# An antibody Fv against an XRE family transcriptional regulator

The surface covered by this antibody Fv consisted of helical stretches rich in charged residues and a short, glycine-containing loop. It belonged to an XRE family transcriptional regulator from Bacillota.

Target sequence: MYNNLEAEIARKKIKKPDIAEKIGRTYNTLNLKISGKYPFTYDEALIIHESFFPECDFKELFKKSDLKNVS

Starting Fv: VH: QVQLVQSGAEVKKPGASVKVSCKAFGYTFTKYSIHWVRQAPGQGLEWVGWIGGKTGITNYAQKFQGRVTMTRDTSISTAYMELSRLRSDDTAVYYCARSAIKNRKWDIWGQGTMVTVSS VL: DIQMTQSPSSVSASVGDRVTIACRASESIDYYLNWYQQRPGKAPQLLIYAASNLQSGVPSRFSGSGSGTDFTLTINSLQPEDFATYYCQQGFDLPKTFGGGTKLEIK

Binder residues are marked heavy or light and numbered sequentially along each chain, without an antibody numbering scheme. All structures and outcomes here came from prediction, and no affinity was measured.

In the starting model, the light chain lay along the target from K15 to Y27. The heavy chain shared that stretch and also reached target I47 and E50. Each variant was made from, and compared with, the best design so far, called the template.

## The light-chain loops

The first variant changed Y to D at light position 31, in CDR-L1, where the tyrosine had only grazed target K15. The modelled interface improved, and this variant became the template. The aspartate had no persistent contact of its own, but light Y32 now rested on target P17 and heavy I57 on target I23. Heavy R104 left target P17 and E21 and lay near target K15. Extra negative charge near that lysine may have helped, although the contacts did not establish a cause.

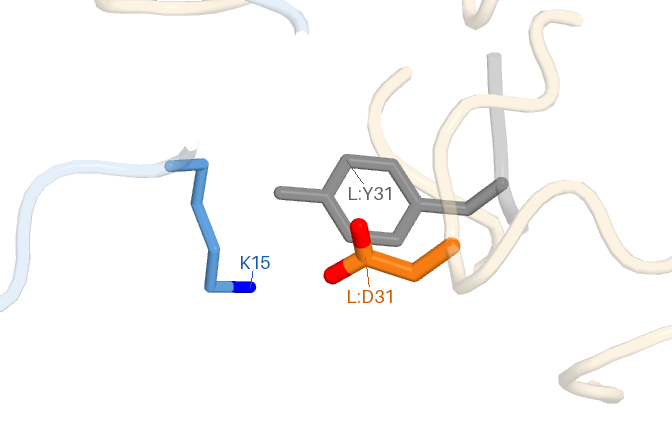
Y to D at light position 31 beside target K15, with the old side chain in gray, the new one in orange and the target residue in blue. Only one of the repeated predictions is pictured each time, with dashes for its possible hydrogen bonds; only those that persist from model to model count as bonds in the text.

Next door, D to S at light position 30 replaced an aspartate that formed a salt bridge with target K15. Predicted binding was reduced, so the template kept its aspartate. The serine made no lasting contact, and light Y32 stopped packing against target D18, although heavy R104 returned to target P17 and E21. Losing the charge pair was the likely cost.

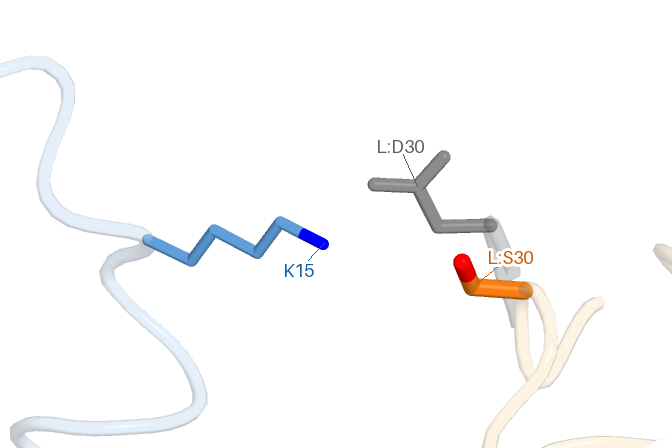
D to S at light position 30, shown with target K15.

In CDR-L3, light L94 lay against target R25, and the next edit was L to R at that position. The modelled interface deteriorated sharply, and the edit was dropped. The Fv could not be placed reliably on the target, leaving no new contacts to interpret. Leucine can cover the hydrocarbon portion of an arginine side chain, whereas a second arginine probably brought repulsion and excess length.

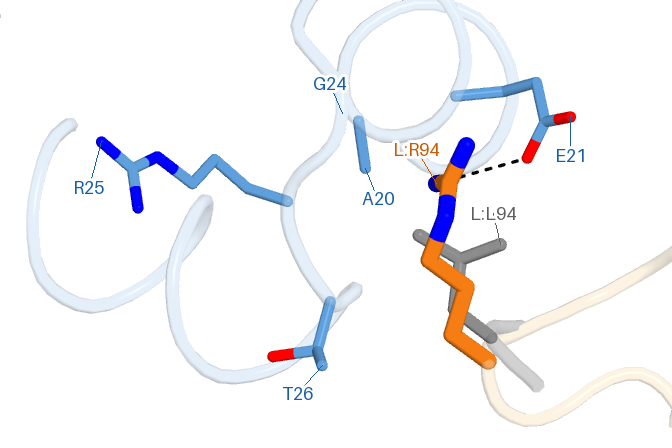
L to R at light position 94, among target A20, E21, G24, R25 and T26.

K to R at light position 96, in the same loop, altered the salt-bridge partner of target E21. Predicted binding was greatly reduced, and the lysine stayed. No dependable model of the complex emerged. Since both residues are positive, charge alone was evidently insufficient, and the broad guanidinium group may not have fitted where lysine's compact amine did.

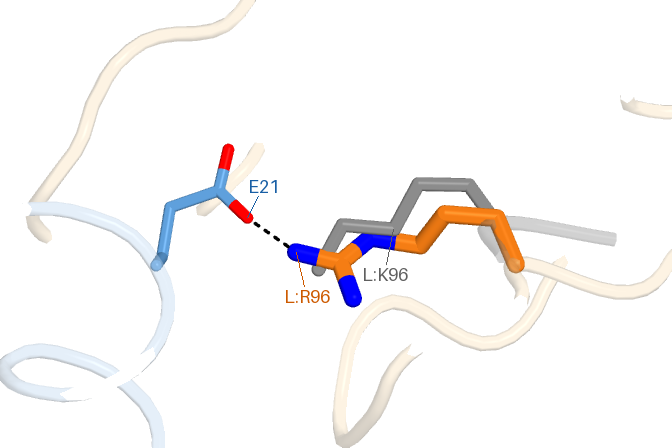
K to R at light position 96, shown with target E21.

Back in CDR-L1, light Y32 lay across target K15, P17 and D18 and hydrogen-bonded to that aspartate. With Y to H at position 32, the modelled interface deteriorated severely, and the template was kept. The variant's position on the target was uncertain. Histidine's smaller ring plausibly could neither cover the same surface nor reach as far as the tyrosine hydroxyl.

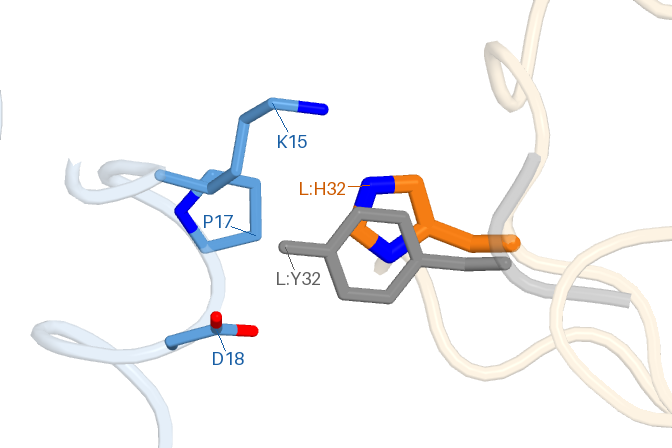
Y to H at light position 32, overlaid on the template's pose with target K15, P17 and D18.

Another variant changed D to A at light position 30, again replacing the partner of target K15. It reduced predicted binding and was set aside. Alanine held no stable contact, and light Y32 again lost its packing with target D18, while heavy R104 picked up target P17, D18 and E21. That both a polar and a nonpolar replacement fell short pointed to the negative charge as the useful feature.

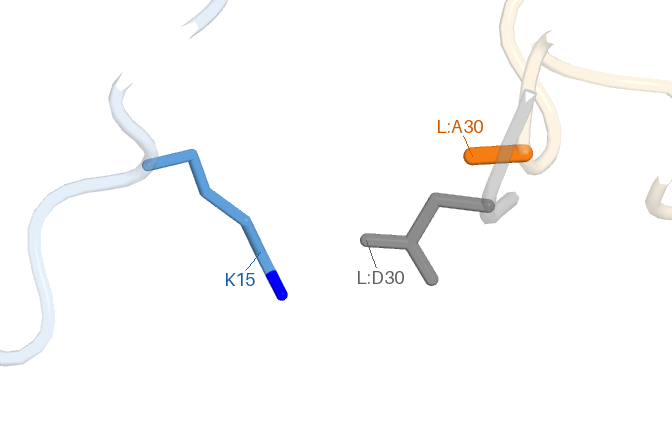
D to A at light position 30, beside target K15.

## The target stretch shared by both chains

In CDR-H3, R to Y at heavy position 104 replaced an arginine whose positive charge sat close to that of target K15. The modelled interface deteriorated, and the edit was not carried forward. The tyrosine lay against target D18 and E21, and the Fv shifted. Heavy K31, H35 and W50 gained contacts, but heavy I101 lost target D18 and E21, and heavy I57 lost target I23. Accommodating the bulky ring may have cost more than relief from repulsion returned.

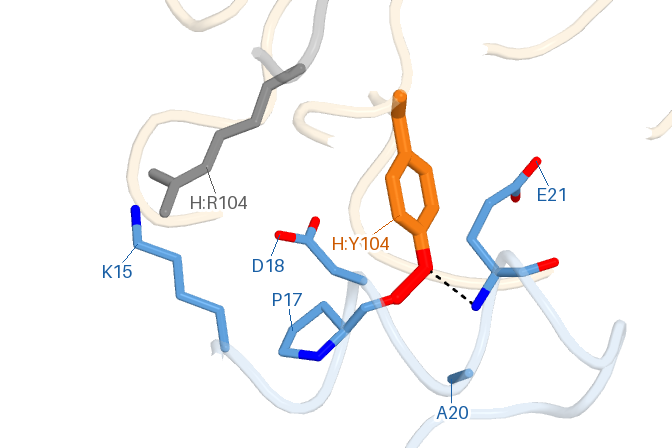
R to Y at heavy position 104, with target K15, P17, D18, A20 and E21.

Heavy N59, in CDR-H2, made only glancing contact with target G24 in the template. Changing N to I at position 59 reduced predicted binding, so the asparagine remained. The isoleucine did pack against target G24, but contact was lost between heavy I57 and target I23, heavy I101 and target D18, and light L94 and target R25. A branched, nonpolar side chain may have suited the exposed glycine backbone less well than an amide able to hydrogen-bond to it.

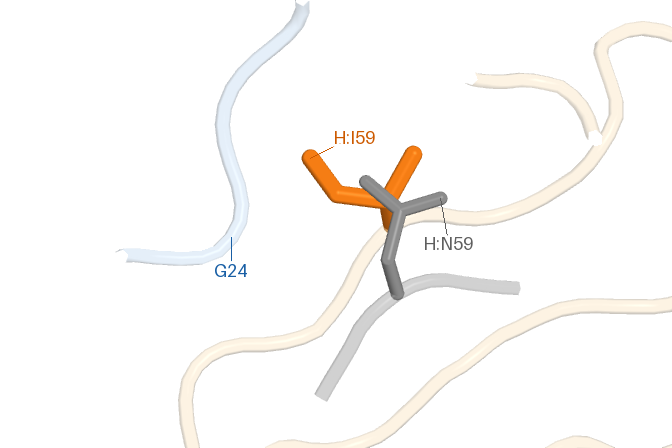
N to I at heavy position 59, beside target G24.

The next variant changed Y to V at light position 32, the tyrosine spanning target K15, P17 and D18. Predicted binding was much reduced, and the template stood. The prediction gave no trustworthy arrangement of the complex. Valine has neither ring nor hydroxyl, and together with the histidine result this suggested that the site needed tyrosine's combination of breadth and hydrogen-bonding reach.

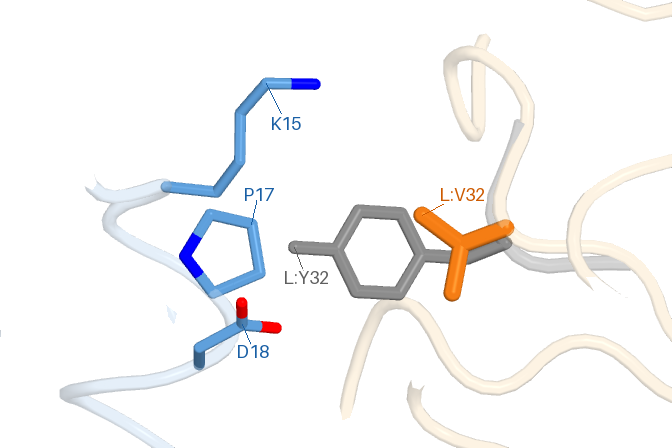
Y to V at light position 32, superimposed on the template's pose with target K15, P17 and D18.

F to N at light position 92, in CDR-L3, replaced a ring that rested against target P17 and Y27. A large deterioration of the modelled interface followed, and the phenylalanine was retained. The variant's contacts could not be assigned with confidence. Proline and tyrosine rings both make good partners for an aromatic face, which a small polar amide probably could not imitate.

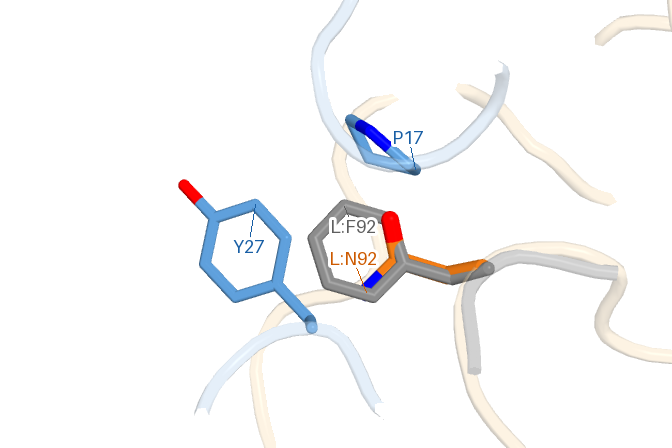
F to N at light position 92, overlaid on the template's pose with target P17 and Y27.

## The heavy-chain loops and the target's acidic residues

In CDR-H2, heavy K54 formed a salt bridge with target E50. When K was changed to R at position 54, predicted binding was reduced, and the template kept lysine. The arginine preserved the bridge and also packed against target E50, while heavy I101 lost its packing with target E21. The local contacts did not explain the result.

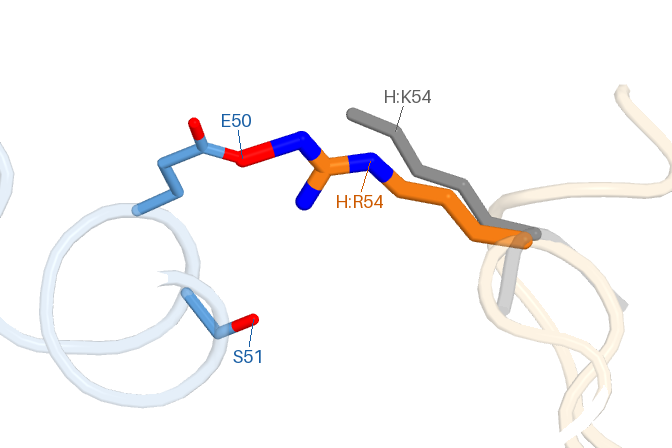
K to R at heavy position 54, shown with target E50 and S51.

R to S at heavy position 104 again replaced the arginine lying near target K15. Predicted binding was improved, and the variant became the template, with light D31 retained. The serine hydrogen-bonded to target E21, as did heavy H35. Target K22 gained a backbone hydrogen bond with heavy K31 and packing from heavy W50, while heavy I57 and I101 gave up contacts.

Tyrosine had also removed the positive charge and brought in heavy K31 and H35, so those changes alone could not account for the gain. More likely, serine's advantage was that it could donate a hydrogen bond to the glutamate while taking up little room.

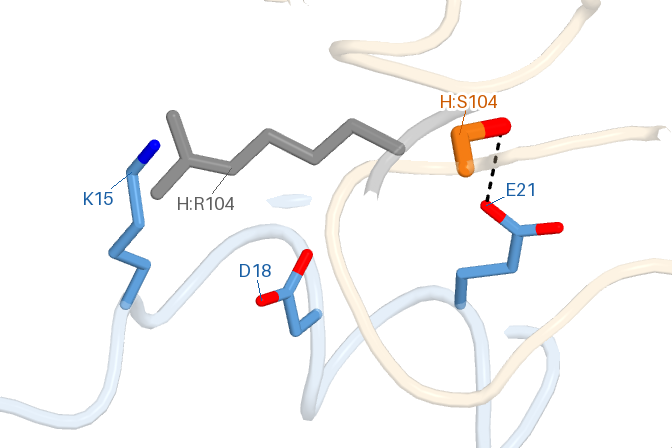
R to S at heavy position 104, with target K15, D18 and E21.

On this template, T to K at heavy position 55 changed a CDR-H2 residue that touched target I47. The modelled interface improved, and the edit was carried into the next template. The lysine kept that contact and extended to target D43, while heavy K54 lost packing with target I47 and E50. The longer side chain probably covered more of the helix. Its charge may also have suited the acidic surroundings, although no salt bridge with target D43 was seen.

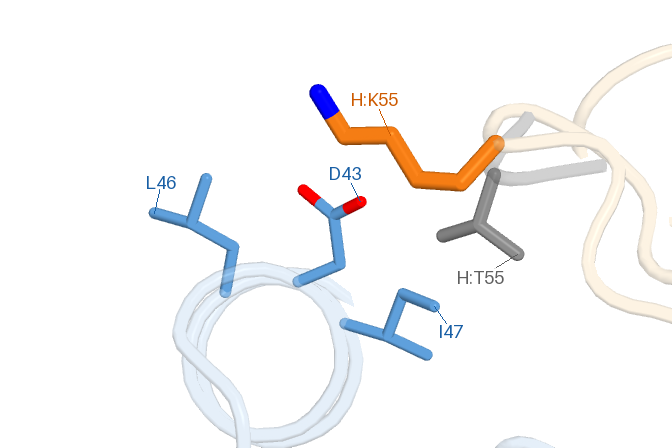
T to K at heavy position 55, alongside target D43, L46 and I47.

## The target's glycine loop and its flanks

Light F92 still lay against target P17 and Y27 when it was edited from F to R. Predicted binding was sharply reduced, and the template was left as it was. No reliable placement of the Fv was found. Arginine is large and has a flat end group, yet like asparagine it could not stand in for phenylalanine, which suggested a need for a nonpolar ring rather than bulk alone.

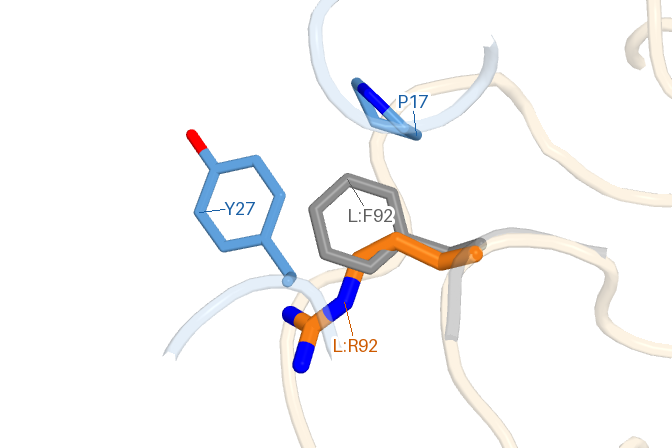
F to R at light position 92, superimposed on the template's pose with target P17 and Y27.

L to P at light position 94 replaced a leucine that by now covered target G24 and R25. The modelled interface deteriorated greatly, and leucine was kept. The proline merely brushed target T26. Heavy W50 lost target I23, light D93 lost its packing with target Y27, and heavy I101 exchanged target S51 for K22. Proline's shorter reach and constrained backbone may have disturbed CDR-L3, and like arginine it apparently could not reproduce leucine's fit.

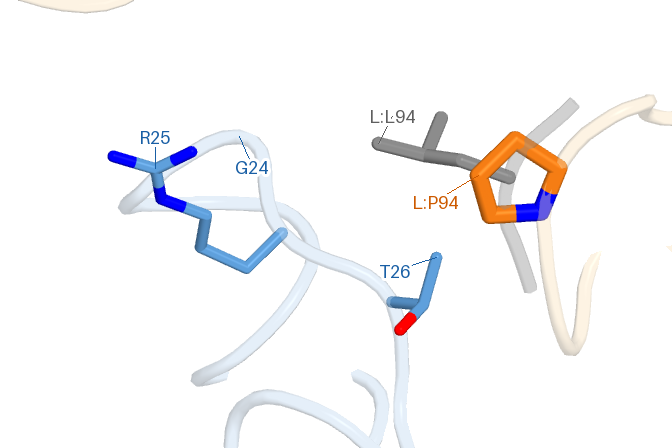
L to P at light position 94, with target G24, R25 and T26.

In CDR-H2, W to V at heavy position 50 replaced an indole that spread over target K22, I23 and G24. This reduced predicted binding, and the tryptophan stayed. The valine had no consistent contact with the target. New packing of heavy K54 against target E50 and heavy I57 against target I47 apparently did not make up for the missing ring surface.

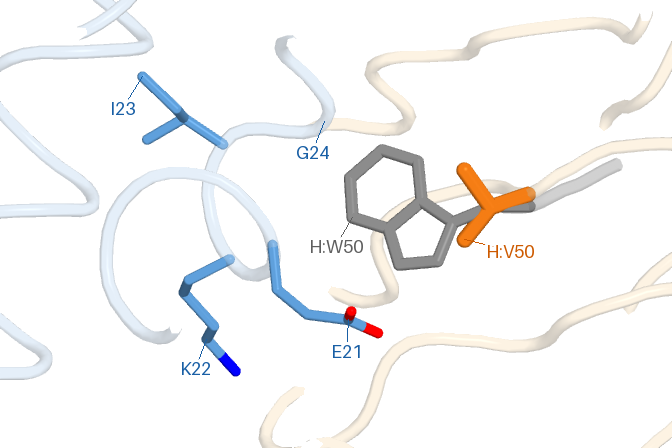
W to V at heavy position 50, shown with target E21, K22, I23 and G24.

## The whole interface

The best design combined Y to D at light position 31, R to S at heavy position 104 and T to K at heavy position 55.

Its sequence: VH: QVQLVQSGAEVKKPGASVKVSCKAFGYTFTKYSIHWVRQAPGQGLEWVGWIGGKKGITNYAQKFQGRVTMTRDTSISTAYMELSRLRSDDTAVYYCARSAIKNSKWDIWGQGTMVTVSS VL: DIQMTQSPSSVSASVGDRVTIACRASESIDDYLNWYQQRPGKAPQLLIYAASNLQSGVPSRFSGSGSGTDFTLTINSLQPEDFATYYCQQGFDLPKTFGGGTKLEIK

Its predicted binding was greatly improved over the start, and its interface was modelled with confidence. Light D31, initially without a stable partner, now formed a salt bridge with target K15. In CDR-H3, heavy S99 hydrogen-bonded to target E21, heavy N103 engaged target K15 and D18, and heavy I101 rested on target S51 and F52.

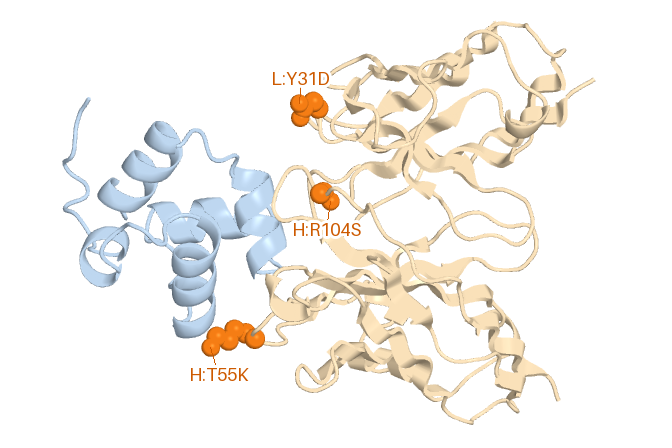
The final complex, with the target in pale blue, the binder in pale orange and the side chains that differ from the start as orange spheres.

## What this target wants from a binder

The predictions were most sensitive to edits in the light chain. They favored tyrosine at light 32 over target K15, P17 and D18, phenylalanine at light 92 against target P17 and Y27, leucine at light 94 on target G24 and R25, and lysine at light 96 opposite target E21.

Around that core, they favored aspartates at light 30 and 31 near target K15, and a small hydrogen-bond donor at heavy 104 for target E21. The region of target G24 was best met by a broad ring at heavy 50 and an amide at heavy 59, and the helix bearing target D43, I47 and E50 by lysines at heavy 54 and 55.

Among the few substitutions tried, the predictions argued against shrinking or replacing the contacting aromatic rings, neutralizing light 30, putting arginine or proline at light 94, and placing bulk at heavy 104. Even arginine for lysine was disfavored at light 96 and heavy 54, so the preferred side chains appeared to match this surface in shape as well as charge.